# Nanobody design review: a Pontibacter DUF6980 domain-containing protein

A tryptophan on a β-strand is the most distinctive residue of this site on a DUF6980 domain-containing protein from Pontibacter. The binder is a 118-residue nanobody (VHH). Nothing here has been measured: every structure and every effect on binding is a model's prediction.

Target sequence: MELEQFKELHARFFGKELPEEVTASEEYEAYIDAIHENEECYNWATAEKLKASGFDYEGYCCMMMADKVHESLDEDGEVKYDDPDVIINKWDEGLYGIPVYNGSATMVVINYCPWCGSKLIK

Starting binder: EVQLVESGGGLVQPGRSLTLSCAASGFTFSEAYMGWYRQAPGKQRELVAAILSSDTLEADSVKGRFTISRDNAKNSIYLQMNSLRPEDTALYYCARIKMIGSSDKEVWGQGTQVTVSS

Backbone model:
Amino acid sequence: MELEQFKELHARFFGKELPEEVTASEEYEAYIDAIHENEECYNWATAEKLKASGFDYEGYCCMMMADKVHESLDEDGEVKYDDPDVIINKWDEGLYGIPVYNGSATMVVINYCPWCGSKLIK
Amino acid sequence: EVQLVESGGGLVQPGRSLTLSCAASGFTFSEAYMGWYRQAPGKQRELVAAILSSDTLEADSVKGRFTISRDNAKNSIYLQMNSLRPEDTALYYCARIKMIGSSDKEVWGQGTQVTVSS
Repeated sequence: MELEQFKELHARFFGKELPEEVTASEEYEAYIDAIHENEECYNWATAEKLKASGFDYEGYCCMMMADKVHESLDEDGEVKYDDPDVIINKWDEGLYGIPVYNGSATMVVINYCPWCGSKLIK
Repeated sequence: EVQLVESGGGLVQPGRSLTLSCAASGFTFSEAYMGWYRQAPGKQRELVAAILSSDTLEADSVKGRFTISRDNAKNSIYLQMNSLRPEDTALYYCARIKMIGSSDKEVWGQGTQVTVSS
């Protein structure tokens, strides 16, 4: 699916209450598949989401990292402590870690982005 | 009030060792993520090593030579620096590493100078 076609589908489908006949359609399935399987489509859709929320995503190594760091913050931009849906926390100077929810303050430090492979600390 | 005090810097010859210490107060030290940073003249400050609970990270330029450790009973972190090189010459800072989205105030010590020269 070309990006321009994806953008048109996104405008029709995203954030809308859709009837079952639409969500069961081949066109809707292709739209959902593009989000999961097409990097260019994923990156564009994610950038639009982050832009709308006012999150500065351009300093990140990739959109997946930017999105996961954004998910670590609440609507006020405050860190979500003890939220098991958070899989990445970011510290100053490009330090990143994977939180471990085991009743202690445990963090697994990562040196490379698990999605794009970029080195996080230089 | 959060306070960090570095010590242990000095003038040493290449290939020698130093241990830096940082004494912390004014916060719950055992829950804090701590780091050593350095700044050479004319360069930007860079992270050298970090310690979260027990997991550690070292910058590539010092990996295998520098080791960070912590002693929660003494509210202290340490940097063991082995096989020192002239390019390790810098002002070394202790810091509490701040998570983005945290309202904690950024606090740095005044630094301890390490000079590696013949």

Numbering runs sequentially along each chain and follows no antibody scheme. At the start, the binder's Y33 in CDR1 and I97, M99 and I100 in CDR3 surround the tryptophan, target W91. The CDR3 backbone hydrogen-bonds to that of target V79, K90 and D92, while CDR2 lies against target M107, V109 and I121. Each trial modifies the best design so far, called the working design, and is compared with it.

## The CDR3 loop and the CDR1 contact with W91

In trial 1, the binder carrying G101I/S102T is predicted to attach to the target far less firmly. In CDR3, G101 makes a backbone hydrogen bond with target V79, and S102 only grazes target V79 and Y81. The variant cannot be placed reliably, so its contacts are unknown. Glycine may allow a loop shape that β-branched isoleucine resists, although the two substitutions are not separated. The starting binder remains the working design.

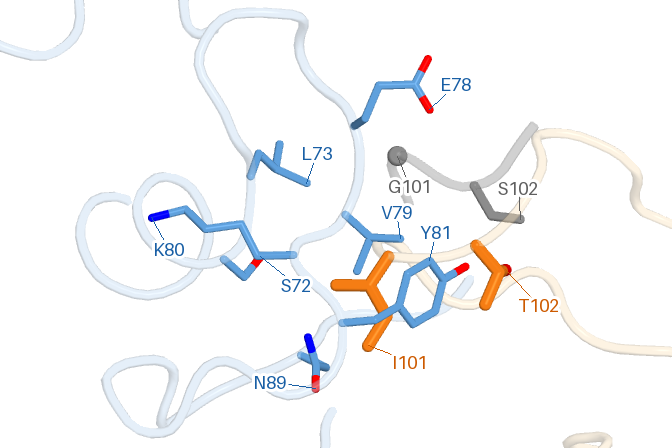
G101I/S102T laid onto the earlier design's pose, with old side chains in gray, new ones in orange and target residues, including E78, V79 and Y81, in blue. In every panel, a dashed line is a polar contact in that particular model; only those that persist from model to model count as bonds in the text.

For trial 2, the bottom line on Y33I is improved predicted binding. The CDR1 tyrosine rests against target W91 and M107, whereas isoleucine touches only W91. Elsewhere, framework Y37 gains a hydrogen bond to target E93, framework L47 meets the same glutamate, and binder I97 reaches target D92. The salt bridge from binder D60 to target K119 is lost. The benefit may come from this resettling more than from isoleucine itself. Y33I is carried forward.

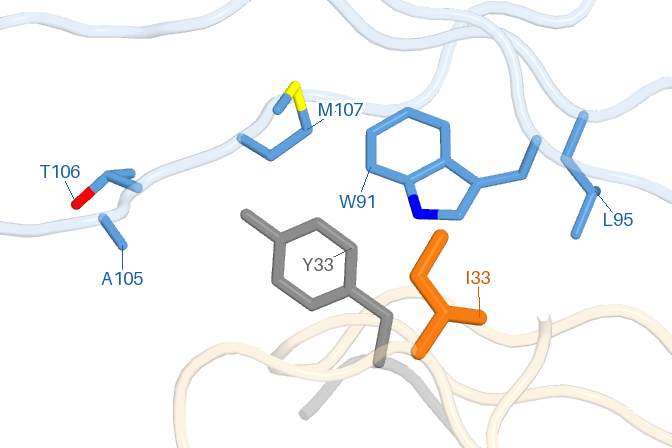
Y33I beside target W91, L95 and M107.

Trial 3 introduces S103R, and relative to the working design, computed binding improves. The CDR3 serine has no lasting contact with the target, while arginine lies along target E78 and forms a salt bridge with it. A long, positively charged side chain plausibly reaches an acidic loop residue that serine cannot. S103R joins the working design.

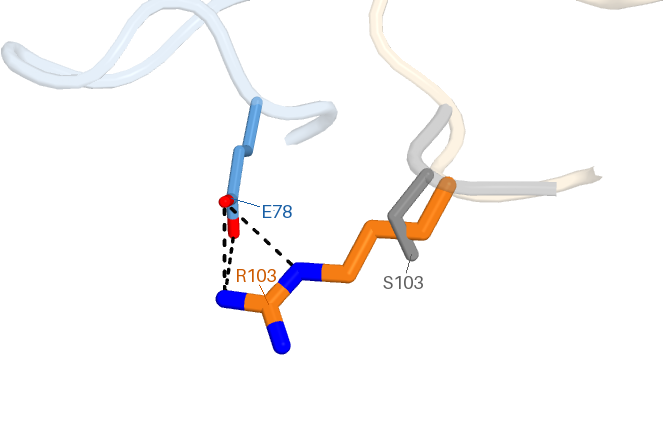
S103R beside target E78.

Carrying I33G in trial 4, the binder is expected to bind far worse than the working design. Isoleucine leans on target W91, but glycine has no side chain and keeps no steady contact. Binder Y37 loses its hydrogen bond to target E93, and binder I97 and I100 lose touch with target D92. New CDR2 contacts, from L52 to target W91 and L95 and from S53 to the backbone of target A105, do not compensate. Position 33 appears to need hydrophobic bulk, and I33 stays.

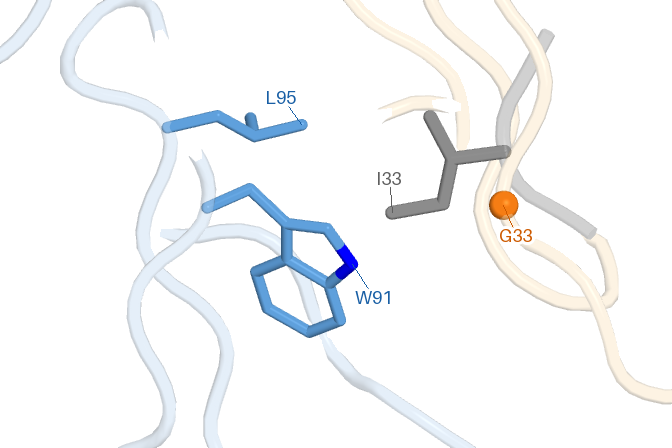
I33G beside target W91 and L95.

## The flanks at target I121 and E78, and binder position 32

Scoring L57Y/R103F in trial 5 suggests poorer predicted binding. In CDR2, tyrosine contacts target I121 just as leucine does. In CDR3, phenylalanine still lies against target E78 but cannot form arginine's salt bridge. The lost charge pair is a likely cause, though a cost from the tyrosine cannot be excluded. Neither substitution is kept.

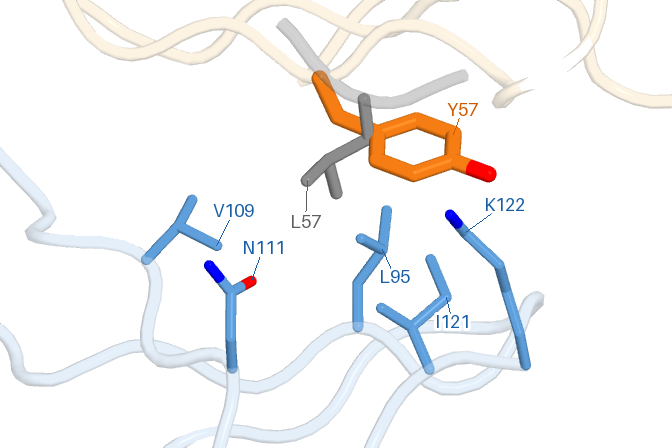
L57Y near target V109, I121 and K122.

In trial 6, the modelled consequence of A32S is essentially preserved binding. Neither alanine nor serine at this CDR1 position holds a contact with the target, so the added hydroxyl presumably has little to engage or disturb. The working design keeps A32.

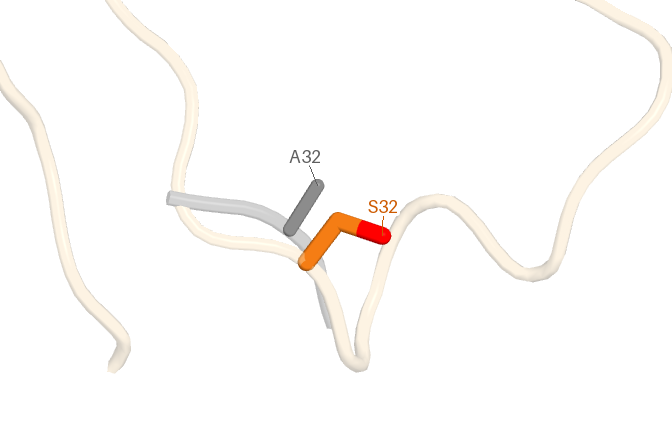
A32S, with no target residue near enough to be drawn.

## CDR3 and CDR1 around target W91 and V79

With M99P in trial 7, the binder is predicted to attach far less firmly. The flexible CDR3 methionine fits against target V79, N89 and W91, and the proline variant has no dependable bound arrangement. Proline both shortens the side chain and constrains the backbone, which may disturb the hydrogen bonds that neighbouring K98 and I100 make to the target strand. M99 stays.

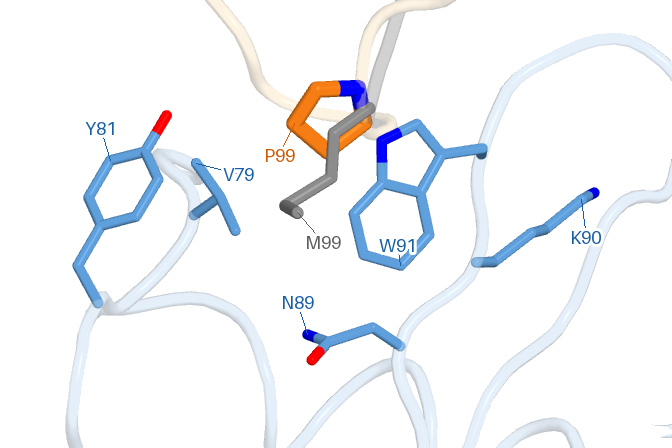
M99P with target V79, N89, K90 and W91.

The bottom line on I33Y/R103K, trial 8, is improved computed binding. The restored tyrosine touches target L95 as well as W91, and lysine keeps both arginine's contact and its salt bridge with target E78. In CDR2, L52 gains contact with target W91 and D55 with target V109. Since replacing tyrosine helps in trial 2, the preference at position 33 may depend on context, or lysine may supply the gain. Both substitutions are carried forward, leaving K103 as the only difference from the start.

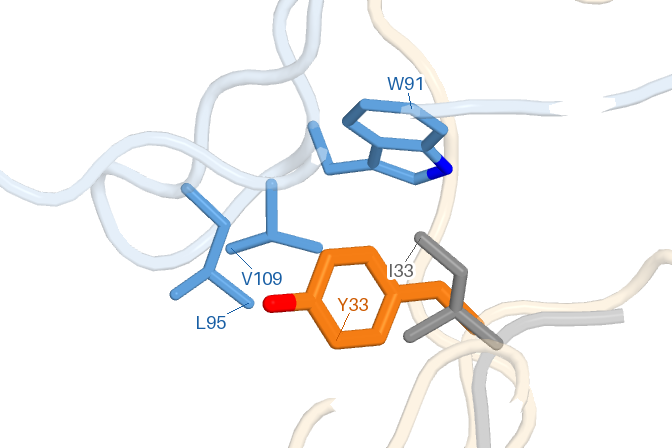
I33Y beside target W91, L95 and V109.

Trial 9 introduces G101A/S102A, and relative to the working design, predicted binding deteriorates sharply. The variant has no trustworthy placement in which to check G101's backbone bond to target V79 or S102's light contacts with target V79 and Y81. Small alanines fare as badly here as larger residues do in trial 1, which hints at a need for glycine's backbone freedom, though position 102 again changes too. The pair is dropped.

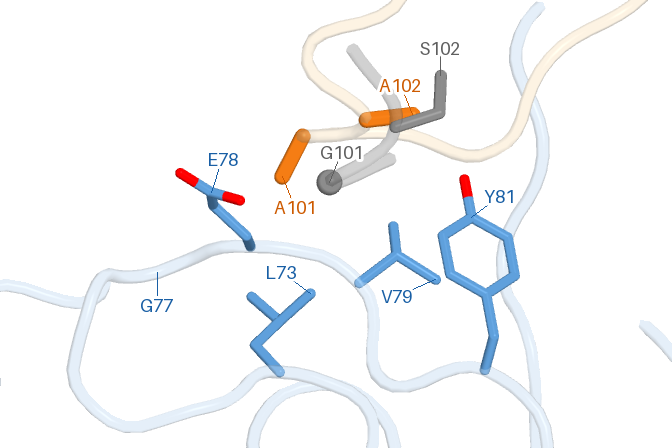
G101A/S102A near target E78, V79 and Y81.

## The hydrophobic face at target L95 and its bordering loops

Carrying Y33L/L52I in trial 10, the binder is modelled to bind worse than the working design. Leucine keeps the tyrosine's contacts with target W91 and L95, while isoleucine in CDR2 keeps target W91 and M107 but loses V109. The binder also gives up the Y37 hydrogen bond and L47 contact with target E93, along with K103's packing against target E78, and its E106 approaches the like-charged target D92. New contacts from binder L47 to target L95 and from binder D60 to target K119 do not offset this. Altered side-chain shapes may shift the whole interface, but neither substitution can be blamed alone, and neither is kept.

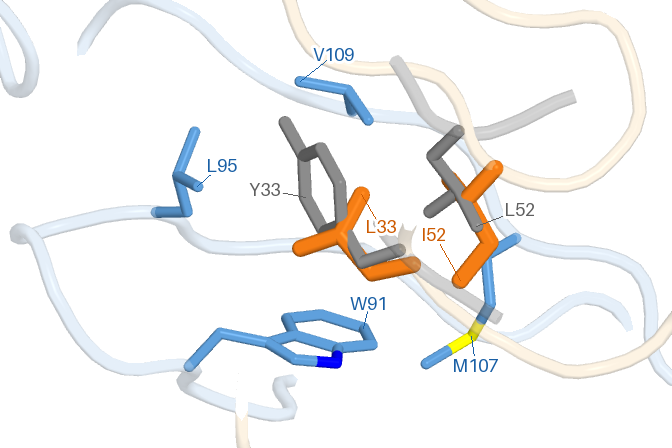
Y33L/L52I with target W91, L95, M107 and V109.

Scoring A50N in trial 11 suggests far poorer predicted binding. This CDR2 alanine just brushes target L95, and the variant's position on the target is uncertain. A larger, polar amide may be hard to accommodate beside a leucine, but so light a contact does not by itself explain the size of the loss. A50 stays.

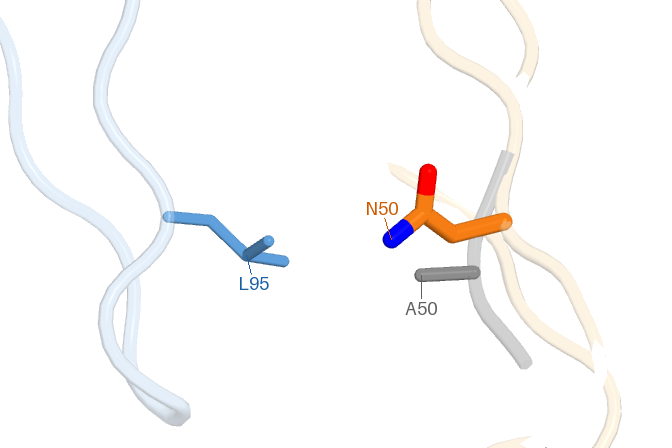
A50N beside target L95.

In trial 12, the expected consequence of E31I/K103H is weakened binding. In CDR1, E31 rests against target A105, which isoleucine hardly reaches. Histidine still touches target E78 but replaces the salt bridge with a hydrogen bond, and binder I100 loses contact with target D92. Histidine is mostly uncharged at neutral pH, so the result fits a preference for positive charge at 103, although E31I may contribute. Both are set aside.

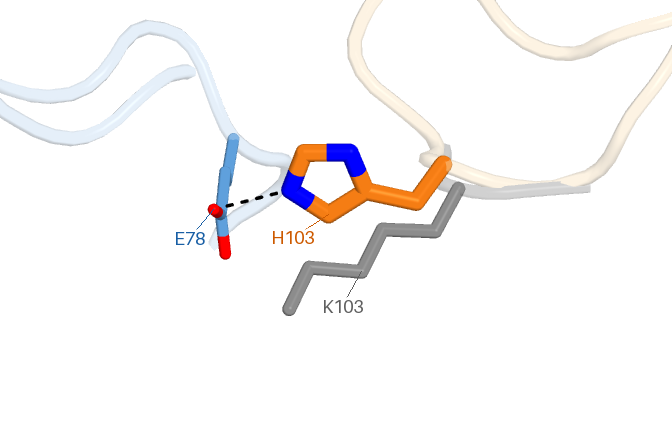
K103H beside target E78.

With L52I/G101A in trial 13, the binder is predicted to hold the target far less firmly. In the working design, L52 spans target W91, M107 and V109, and G101 bonds to the backbone of target V79. The variant yields no reliable complex. L52I still allows one in trial 10, whereas every variant lacking G101 loses it, so G101A is the stronger suspect. The working design is unchanged.

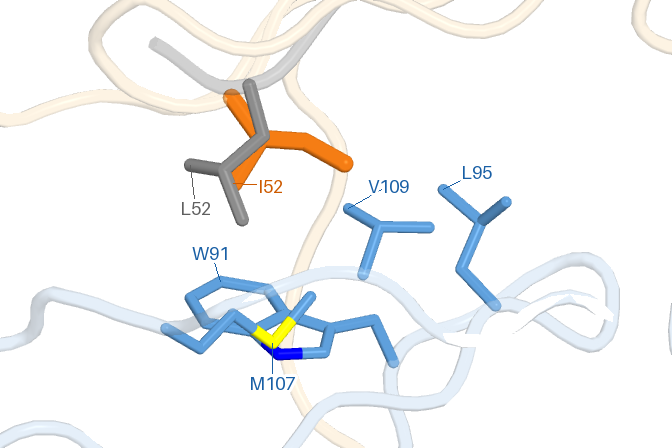
L52I with target W91, L95, M107 and V109.

## CDR3 along the target strand from N89 to D92

For trial 14, the bottom line on M99P/I100V is much poorer computed binding. Proline touches target V79 and W91 but misses N89. Valine keeps the backbone hydrogen bond and contact with target K90, yet loses isoleucine's reach to target W91 and D92. Binder Y33 shifts from target L95 toward T106 and M107, while the E31 contact with target A105 and the Y37 hydrogen bond to target E93 disappear. The shorter side chains seem to cover the strand less well. M99P alone is very costly in trial 7, so the share due to I100V is unknown. Neither is kept.

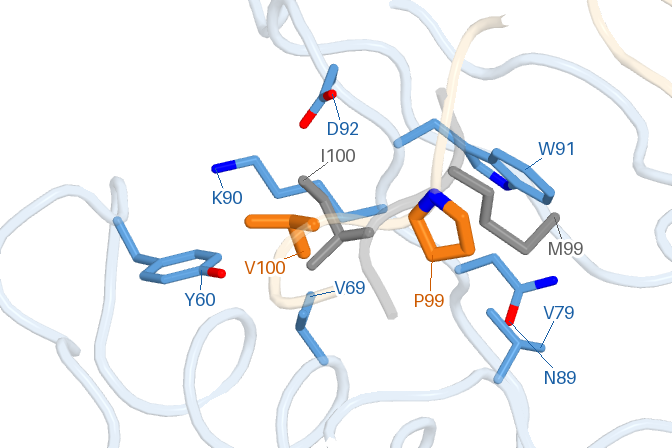
M99P/I100V with target V79, N89, K90, W91 and D92.

Trial 15 introduces M99H/S102F, and modelled binding deteriorates greatly against the working design. Histidine retains methionine's contacts with target V79, N89 and W91 and adds a hydrogen bond to N89, while phenylalanine only skims V79. Binder I100 trades target D92 for L73, and binder E106 comes close to the similarly negative D92. These contacts do not clearly explain so large a loss. Burying a polar ring or crowding the loop with phenylalanine are both possible causes, and the pair is dropped.

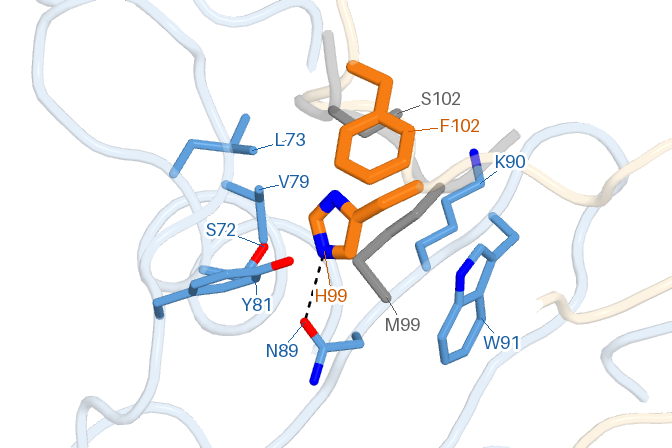
M99H/S102F near target L73, V79, N89 and W91.

Carrying I97D in trial 16, the binder is expected to bind far worse than the working design. The CDR3 isoleucine sits against target W91, D92 and L95. With aspartate the binder adopts a different pose, in which this residue merely grazes target A105. A carboxylate is probably unwelcome between hydrophobic side chains and next to another acid. I97 stays.

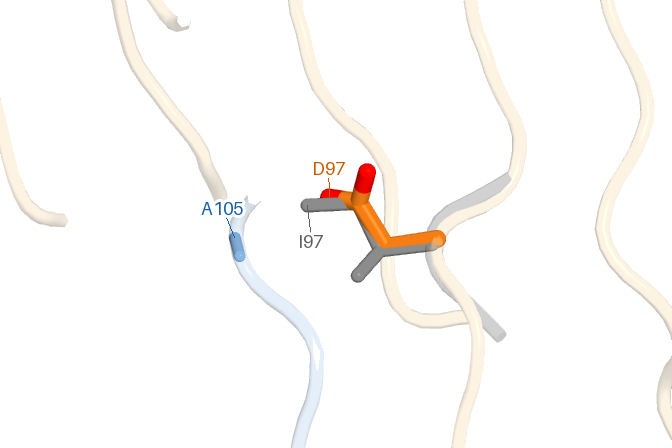
I97D near target A105, with the old binder laid onto the new pose.

## Binder positions 57 and 103

Scoring L57W/K103R in trial 17 suggests better predicted binding. Tryptophan takes over leucine's contact with target I121, arginine keeps lysine's contact and salt bridge with target E78, and binder I100 loses touch with target D92. The broad indole may cover I121 more fully, but the unchanged partners do not reveal which substitution helps. Both are carried forward.

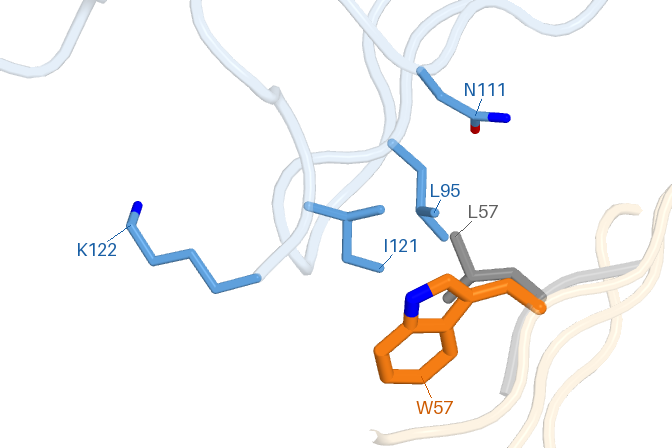
L57W near target L95, N111, I121 and K122.

## The whole interface

The best design overall is that of trial 17, which differs from the start by L57W/S103R. It is predicted to bind far better than the starting binder, and its interface is modelled with confidence.

Final binder: EVQLVESGGGLVQPGRSLTLSCAASGFTFSEAYMGWYRQAPGKQRELVAAILSSDTWEADSVKGRFTISRDNAKNSIYLQMNSLRPEDTALYYCARIKMIGSRDKEVWGQGTQVTVSS

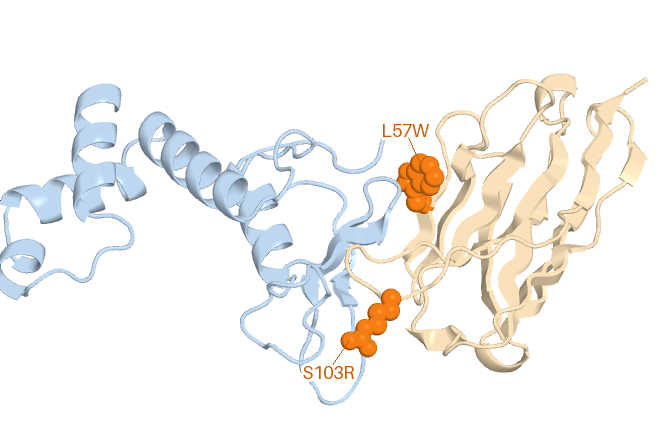
The final complex, with the target in pale blue, the binder in pale orange and the side chains changed by L57W/S103R as orange spheres.

The predictions favor a hydrophobic surround for target W91 and its neighbours, supplied by binder positions 33, 52, 97, 99 and 100. Position 33 needs bulk, with tyrosine and isoleucine each serving in its own context, and no variant that replaces L52, I97, M99 or I100 does better. They also favor a CDR3 whose backbone pairs with target V79, K90 and D92, with glycine retained at 101.

At the edges, the predictions favor arginine or lysine at 103 to pair with target E78. Tryptophan at 57 appears to suit target I121, though it is tested only together with K103R. They argue against glycine at 33, asparagine in place of the small A50, negative charge at 97 and proline at 99. Paired substitutions also warn, less directly, against histidine at 99, any side chain at 101 and loss of the positive charge at 103.